# Mutating a minibinder against a glycosyl transferase family 28 protein

Our target was a glycosyl transferase family 28 C-terminal domain-containing protein from Alphaproteobacteria.

Target sequence: MILVTVGTQLPFDRLIRAVDAIAPQFDVPFFAQIGQGAYQPENMRWGATIPPSEFDDMMRDARLIVSHAGTGTFLTARRFGKPVVLFPRRAAFGEHRNDHQMATIGRLADIPGVIGAMDEADLAPALRQGLEQDMPAVSEDSDQRDAFLHALSDFMQTGKLAKAPS

Starting binder: MLENVLKNLYDYLVTKANGGIEYVDDDEGVDVDEATQDISLSFIRSNLLGSPAAAAAAVVEEAKKIKSKKALKKVMKKFLKVLKKLFGQ

Predicted complex (target, then binder):
Amino acid sequence: MILVTVGTQLPFDRLIRAVDAIAPQFDVPFFAQIGQGAYQPENMRWGATIPPSEFDDMMRDARLIVSHAGTGTFLTARRFGKPVVLFPRRAAFGEHRNDHQMATIGRLADIPGVIGAMDEADLAPALRQGLEQDMPAVSEDSDQRDAFLHALSDFMQTGKLAKAPS
Amino acid sequence: MLENVLKNLYDYLVTKANGGIEYVDDDEGVDVDEATQDISLSFIRSNLLGSPAAAAAAVVEEAKKIKSKKALKKVMKKFLKVLKKLFGQ
Repeated sequence: MILVTVGTQLPFDRLIRAVDAIAPQFDVPFFAQIGQGAYQPENMRWGATIPPSEFDDMMRDARLIVSHAGTGTFLTARRFGKPVVLFPRRAAFGEHRNDHQMATIGRLADIPGVIGAMDEADLAPALRQGLEQDMPAVSEDSDQRDAFLHALSDFMQTGKLAKAPS
Repeated sequence: MLENVLKNLYDYLVTKANGGIEYVDDDEGVDVDEATQDISLSFIRSNLLGSPAAAAAAVVEEAKKIKSKKALKKVMKKFLKVLKKLFGQ
């Protein structure tokens, strides 16, 4: 399943329309959380919200997440080990106050499992690429947390970052 | 743990990194939410593509760009929430 999400607070009809238009090209089912959006997809199952009791199962069943370019969206996809296509809200379309989501894509796009789609025409290739992703294991966070905290503590003791030459 | 280390980092940066006097008390022109996103993205990127030491360096470098004590305190509190989500705390 490809899960398309826009959150519950802001509409993102441009994303939903564009994914709906390309959905017939794929041999996988789509589900779209349209939130406050007015456009009702013709080629996808959809709902305004995802019930909290169903959310974890839908995320586990998803092969790919397609969403707006928010930090929260990225963290959620990563928590479930899912590849994600990020499509930015744009100020020019009245979708956001500024274009900060474009900058977010630029910072995340070279992370494995993250694919940026800057325009509607990028979505079909981005979805194909996302369906081919191998996702690494995500359960190394306790060792990485401790090492990160030790590096910060060492900096505070020495005044120097323990930055490796590499 | 996370909370104490980030609080100590805030105190360190405010008192030691700039001599303790050059920091501006106002949050002059600082968008706290955007600064929080910038530090969070730098951490995430360095932690995933590099090492925990690179991630610590990225956090310190982003935090130094915030020249307001008030803004830095707010950013550290919000960044703590991001880290708790990421590390499952």

All the structures and binding outcomes here were predicted by computer, and none was measured.

## A56R and E62R

The first mutant, with A56R and E62R in helix 3, scored far below the starting design. Binder Ala56 had nestled against target Phe148, Ala151 and Leu152, while Glu62 had only grazed target Arg107. Afterwards, the binder could not be placed reliably. A long, charged arginine probably did not fit that hydrophobic patch, although neither mutation was tested alone. Both were dropped.

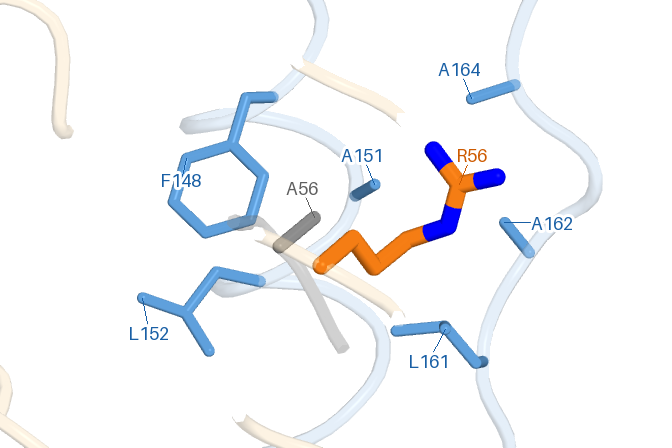
A56R, with the old side chain in gray, the new one in orange, and target residues including Phe148, Ala151 and Leu152 in blue. Dashes in these pictures mark polar contacts in a single prediction; the text follows the consensus of the predictions, so the two can differ.

## V5S

With V5S, in helix 1, predicted affinity was higher, and this mutant became the current lead. The valine had rested on target Leu149 and Leu152, whereas the smaller, polar serine merely brushed Leu149 and Met156. That hardly explained a gain. Elsewhere, though, binder Leu41 reached target Thr71 and binder Leu48 reached target Phe74, so the binder may have settled differently.

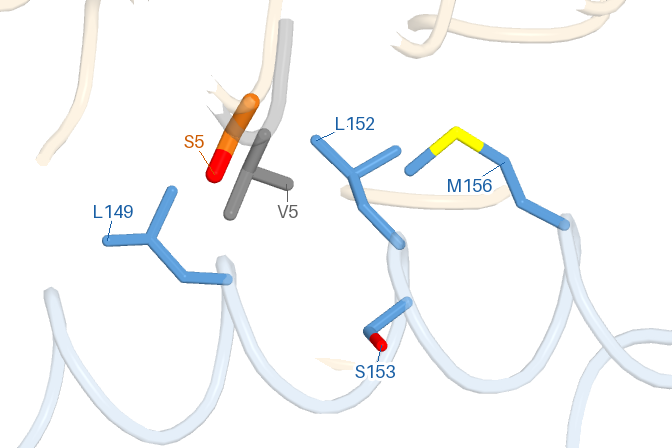
V5S beside target Leu149, Leu152, Ser153 and Met156.

## L41D

L41D, in helix 2, made the design more likely to bind, by the model, and was kept. The leucine had lain against target Thr71, Thr104, Arg107 and Leu108. Aspartate stayed against Thr104 and Arg107 and formed hydrogen bonds to Thr71 and Thr104. Those threonine hydroxyls apparently favored a polar partner, something leucine could not be.

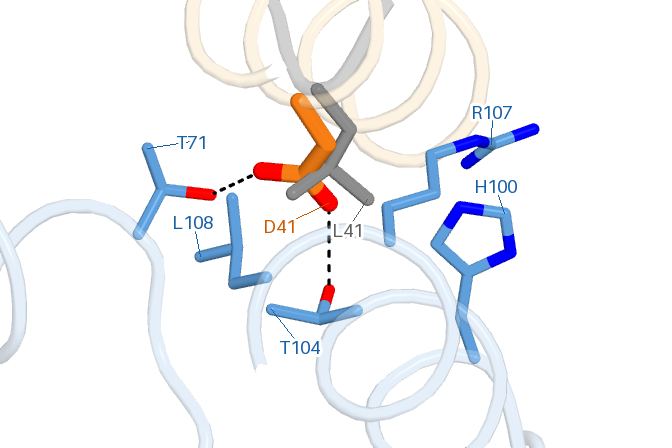
L41D among target Thr71, Thr104, Arg107 and Leu108.

## N47Y and A53E

Together, N47Y and A53E scored above the current lead, and both were carried forward. In helix 2, Asn47 had hydrogen-bonded to target Gln144. Tyrosine kept the backbone bond, lay against target Gln144, Arg145 and Phe148, and hydrogen-bonded to the backbone of Arg145. In helix 3, Ala53 had scarcely reached target Ala151, while the longer glutamate met Ala162. The larger side chains plausibly covered more surface, but the credit could not be divided.

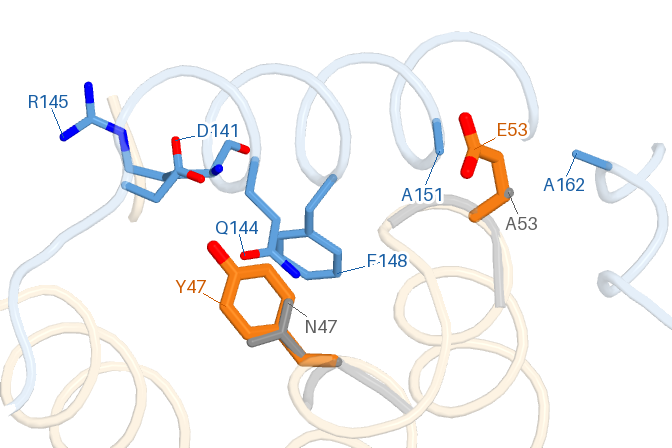
N47Y and A53E with target Gln144, Arg145, Phe148, Ala151 and Ala162.

## Q37E and L86F

Next came Q37E with L86F, which raised predicted affinity and gave us a new lead. In helix 2, residue 37 stayed against target His100 and switched its hydrogen bond from target Thr104 to that histidine. In helix 4, Phe86 kept the leucine's contact with target Leu75 and added Arg78, through both packing and a backbone hydrogen bond.

Farther away, binder Asp41 reached target Leu108 and binder Glu62 formed a salt bridge with target Arg107, while binder Ile44 left target Leu75. Either mutation, or both, could have been responsible.

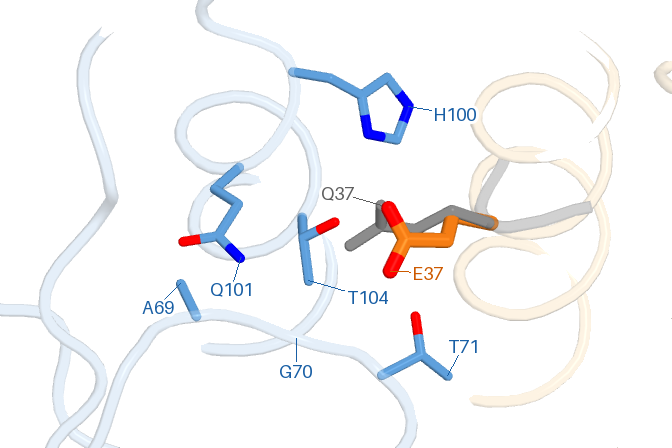
Q37E near target Thr71, His100, Gln101 and Thr104.

## L83H

Predicted affinity was far lower with L83H, in helix 4, so the leucine stayed. It had only skimmed target Phe148, and histidine only skimmed Leu75. Elsewhere, binder Leu2 left target Leu149, and binder Glu34 and Glu37 lost hydrogen bonds to target Asn98 and His100, respectively. New contacts with target Thr71 and Leu75 evidently did not compensate. Perhaps the polar ring disturbed the packing of the binder's own helices.

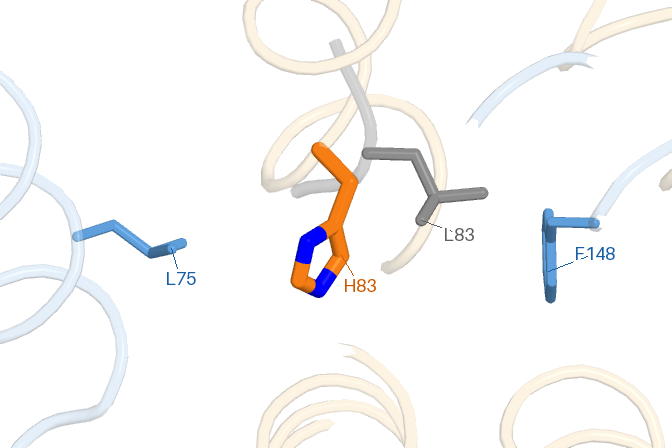
L83H with target Leu75 and Phe148.

## L9A

The helix 1 mutant L9A scored below the current lead and was set aside. Leucine had spanned target Phe155 and Met156, but alanine reached only the methionine. The short side chain probably left part of this hydrophobic surface uncovered.

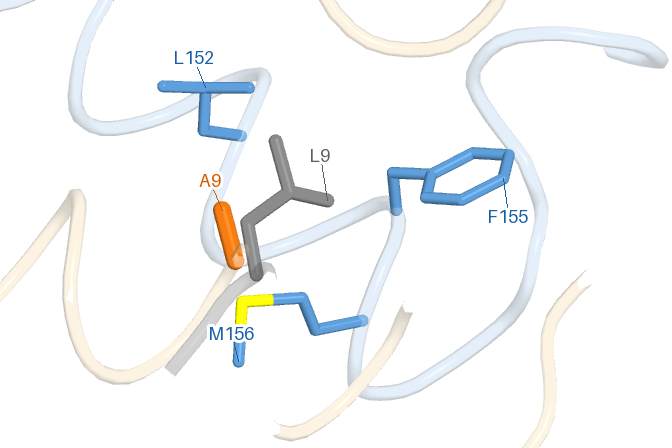
L9A beside target Leu152, Phe155 and Met156.

## E61Y

E61Y, in helix 3, left predicted affinity about the same and was not adopted. Glutamate had made glancing contact with target Leu161, and tyrosine found no lasting partner. An aromatic ring seemed to offer little at this edge of the interface.

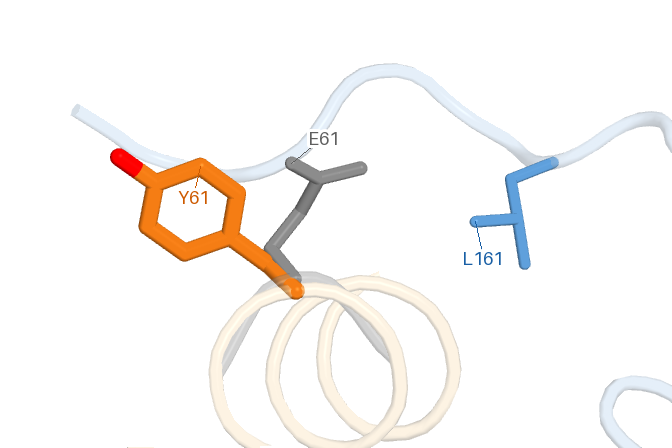
E61Y with target Leu161.

## E37I and K64G

The mutant combining E37I and K64G scored about level with the current lead, which stayed in place. Isoleucine still leaned on target His100 but could not make the glutamate's hydrogen bond. In helix 3, glycine gave up the faint contact between binder Lys64 and target Phe155, and binder Leu9 also lost target Met156. The hydrogen bond from position 37 therefore looked dispensable, unless the two mutations offset each other.

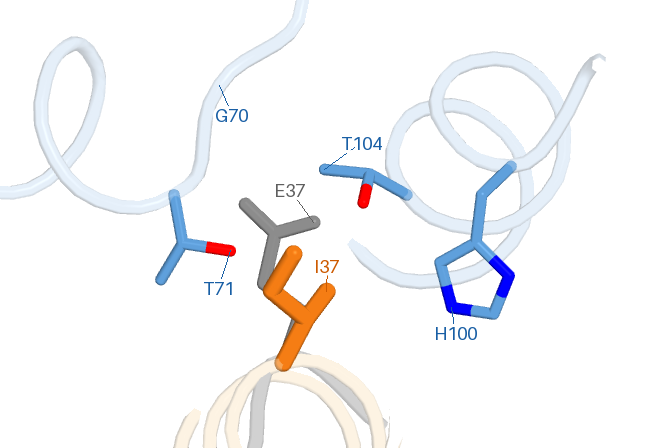
E37I near target Gly70, Thr71, His100 and Thr104.

## L13M and A57L

With L13M and A57L, the design was about as likely to bind as before, by the model, and neither was kept. In helix 1, Leu13 had touched target Phe155, while methionine held no stable contact. In helix 3, Leu57 sat against target Leu161 just as alanine had. The extra bulk was apparently tolerated, but it found no new partner.

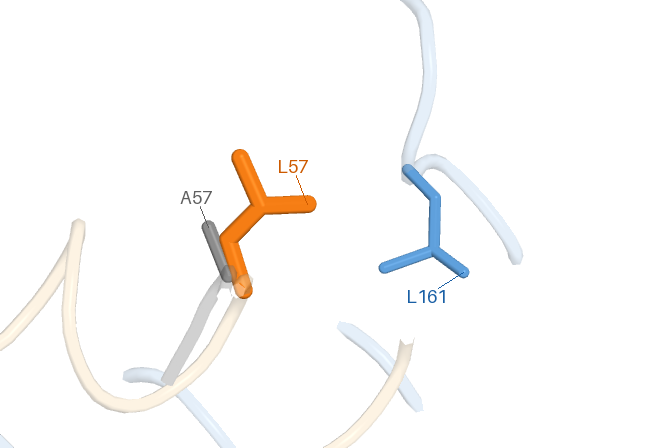
A57L beside target Leu161.

## F43W and P52L

Pairing F43W with P52L sent predicted affinity far lower, and the pair was discarded. Binder Phe43, in helix 2, had pressed on target Phe148, and binder Pro52, in helix 3, on target Gln144, Ala147 and Phe148. The mutant yielded no dependable bound arrangement. Larger side chains may have crowded Phe148, or losing proline may have reshaped the backbone, but we could not tell which mutation mattered.

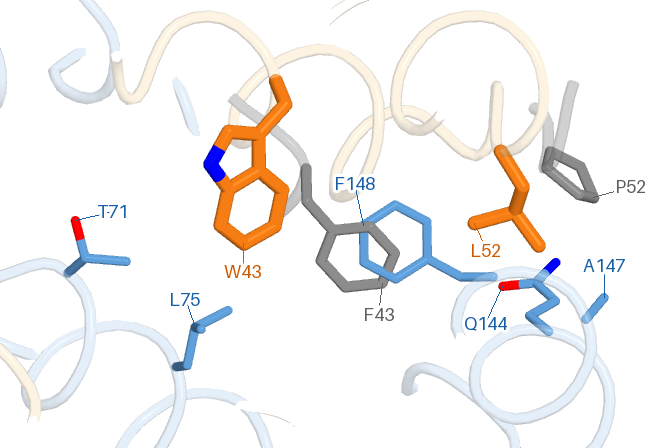
F43W and P52L with target Thr71, Leu75, Gln144, Ala147 and Phe148.

## K85Q

K85Q, in helix 4, made no clear difference to predicted affinity, so lysine remained. Both side chains lay against target Leu75, suggesting that this contact did not need a positive charge. A salt bridge also appeared between binder Glu34 and target Arg97, without evident benefit.

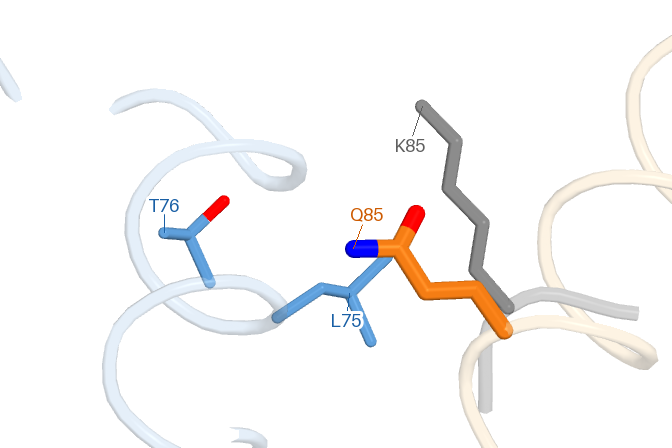
K85Q near target Leu75 and Thr76.

## Y47F

Y47F scored roughly even with the current lead and was not retained. Removing the hydroxyl eliminated the hydrogen bond to the backbone of target Arg145. The ring also left target Arg145 and Phe148, keeping only Gln144, while binder Leu83 gained contact with Phe148. So the tyrosine's extra interactions seemed either inessential or replaceable.

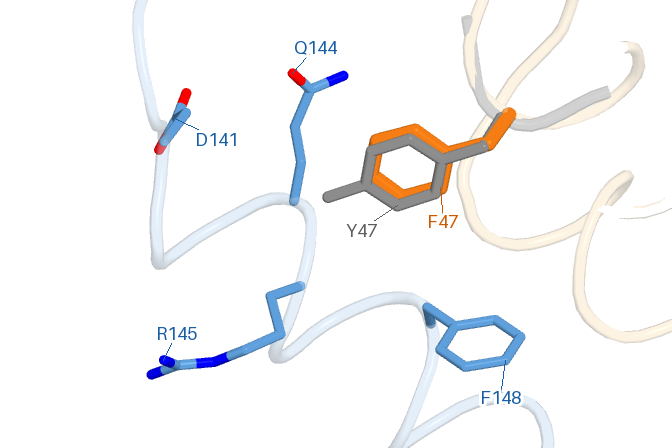
Y47F among target Asp141, Gln144, Arg145 and Phe148.

## S40H

By the model, S40H in helix 2 made the design less likely to bind, and serine stayed. Serine had hardly met target Thr71. Histidine packed against it, but neighboring binder Asp41 lost contact with target Leu108. The bulkier ring may have nudged this stretch of helix out of its preferred position.

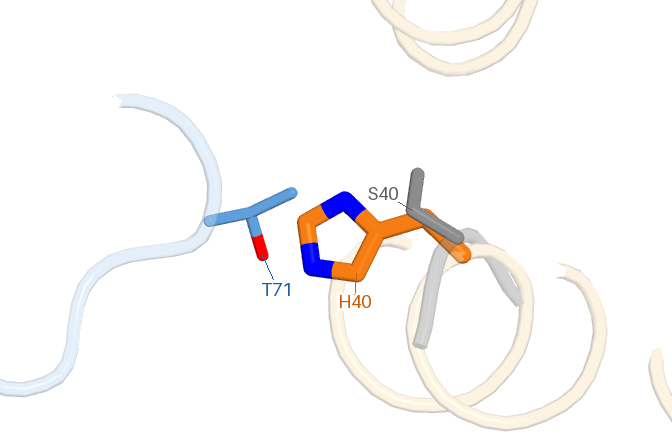
S40H beside target Thr71.

## D41N and L48M

Predicted affinity held about steady with D41N and L48M, both in helix 2, and the current lead was unchanged. Asparagine preserved the hydrogen bonds to target Thr71 and Thr104 and the packing against Arg107 and Leu108, though not against Thr104. Methionine kept the leucine's contact with target Ile111 and added Phe74 and Arg78. Hydrogen bonding probably mattered more than charge at position 41, although the second mutation could have masked a cost.

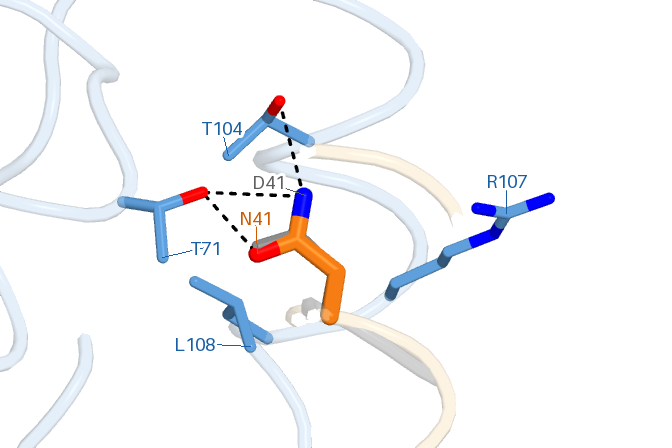
D41N among target Thr71, Thr104, Arg107 and Leu108.

## F87W

The helix 4 mutant F87W scored on a par with the current lead and was not taken up. Phenylalanine had rested against target Arg145, and the larger tryptophan reached Phe148 as well. That added contact brought no predicted advantage.

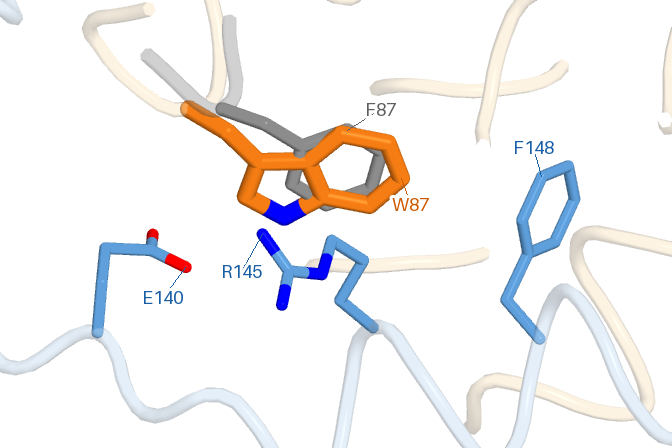
F87W with target Glu140, Arg145 and Phe148.

## V5S, Q37E, L41D, N47Y, A53E and L86F together

The best design carried these six mutations. Its predicted affinity was far higher than that of the starting binder, and its interface was modelled with confidence.

Final binder: MLENSLKNLYDYLVTKANGGIEYVDDDEGVDVDEATEDISDSFIRSYLLGSPEAAAAAVVEEAKKIKSKKALKKVMKKFLKVLKKFFGQ

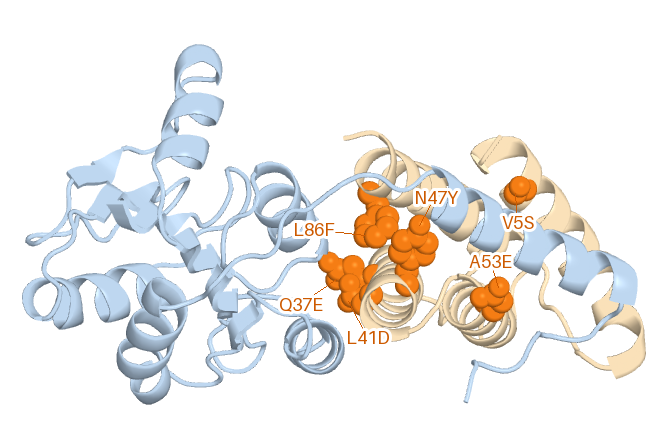
The whole final complex, with the target in pale blue, the binder in pale orange, and side chains that differ from the start as orange spheres.

So what did this target want? The predictions favored a close hydrophobic fit around target Phe148, supplied by binder Phe43, Pro52, Val59 and the small Ala55 and Ala56. Tyrosine and phenylalanine served about equally at nearby position 47. Target Phe155 and Met156 were covered by binder Tyr12 and Leu9, where leucine did better than alanine. At binder position 5, however, serine was preferred to valine.

Along helix 2, the predictions favored a hydrogen-bonding side chain at position 41, aspartate or probably asparagine, facing target Thr71 and Thr104. Binder Glu34, Glu37 and Asp38 gathered around target His100, and salt bridges joined binder Asp38 and Glu62 to target Arg107, and binder Arg45 to target Asp110. Binder Phe86 covered target Leu75 and Arg78, although its contribution was never isolated.

The changes to avoid, by these predictions, were histidine at binder position 40 or 83, trimming Leu9 to alanine, and the paired mutations that brought bulk or charge to positions 43, 52 and 56, against target Phe148.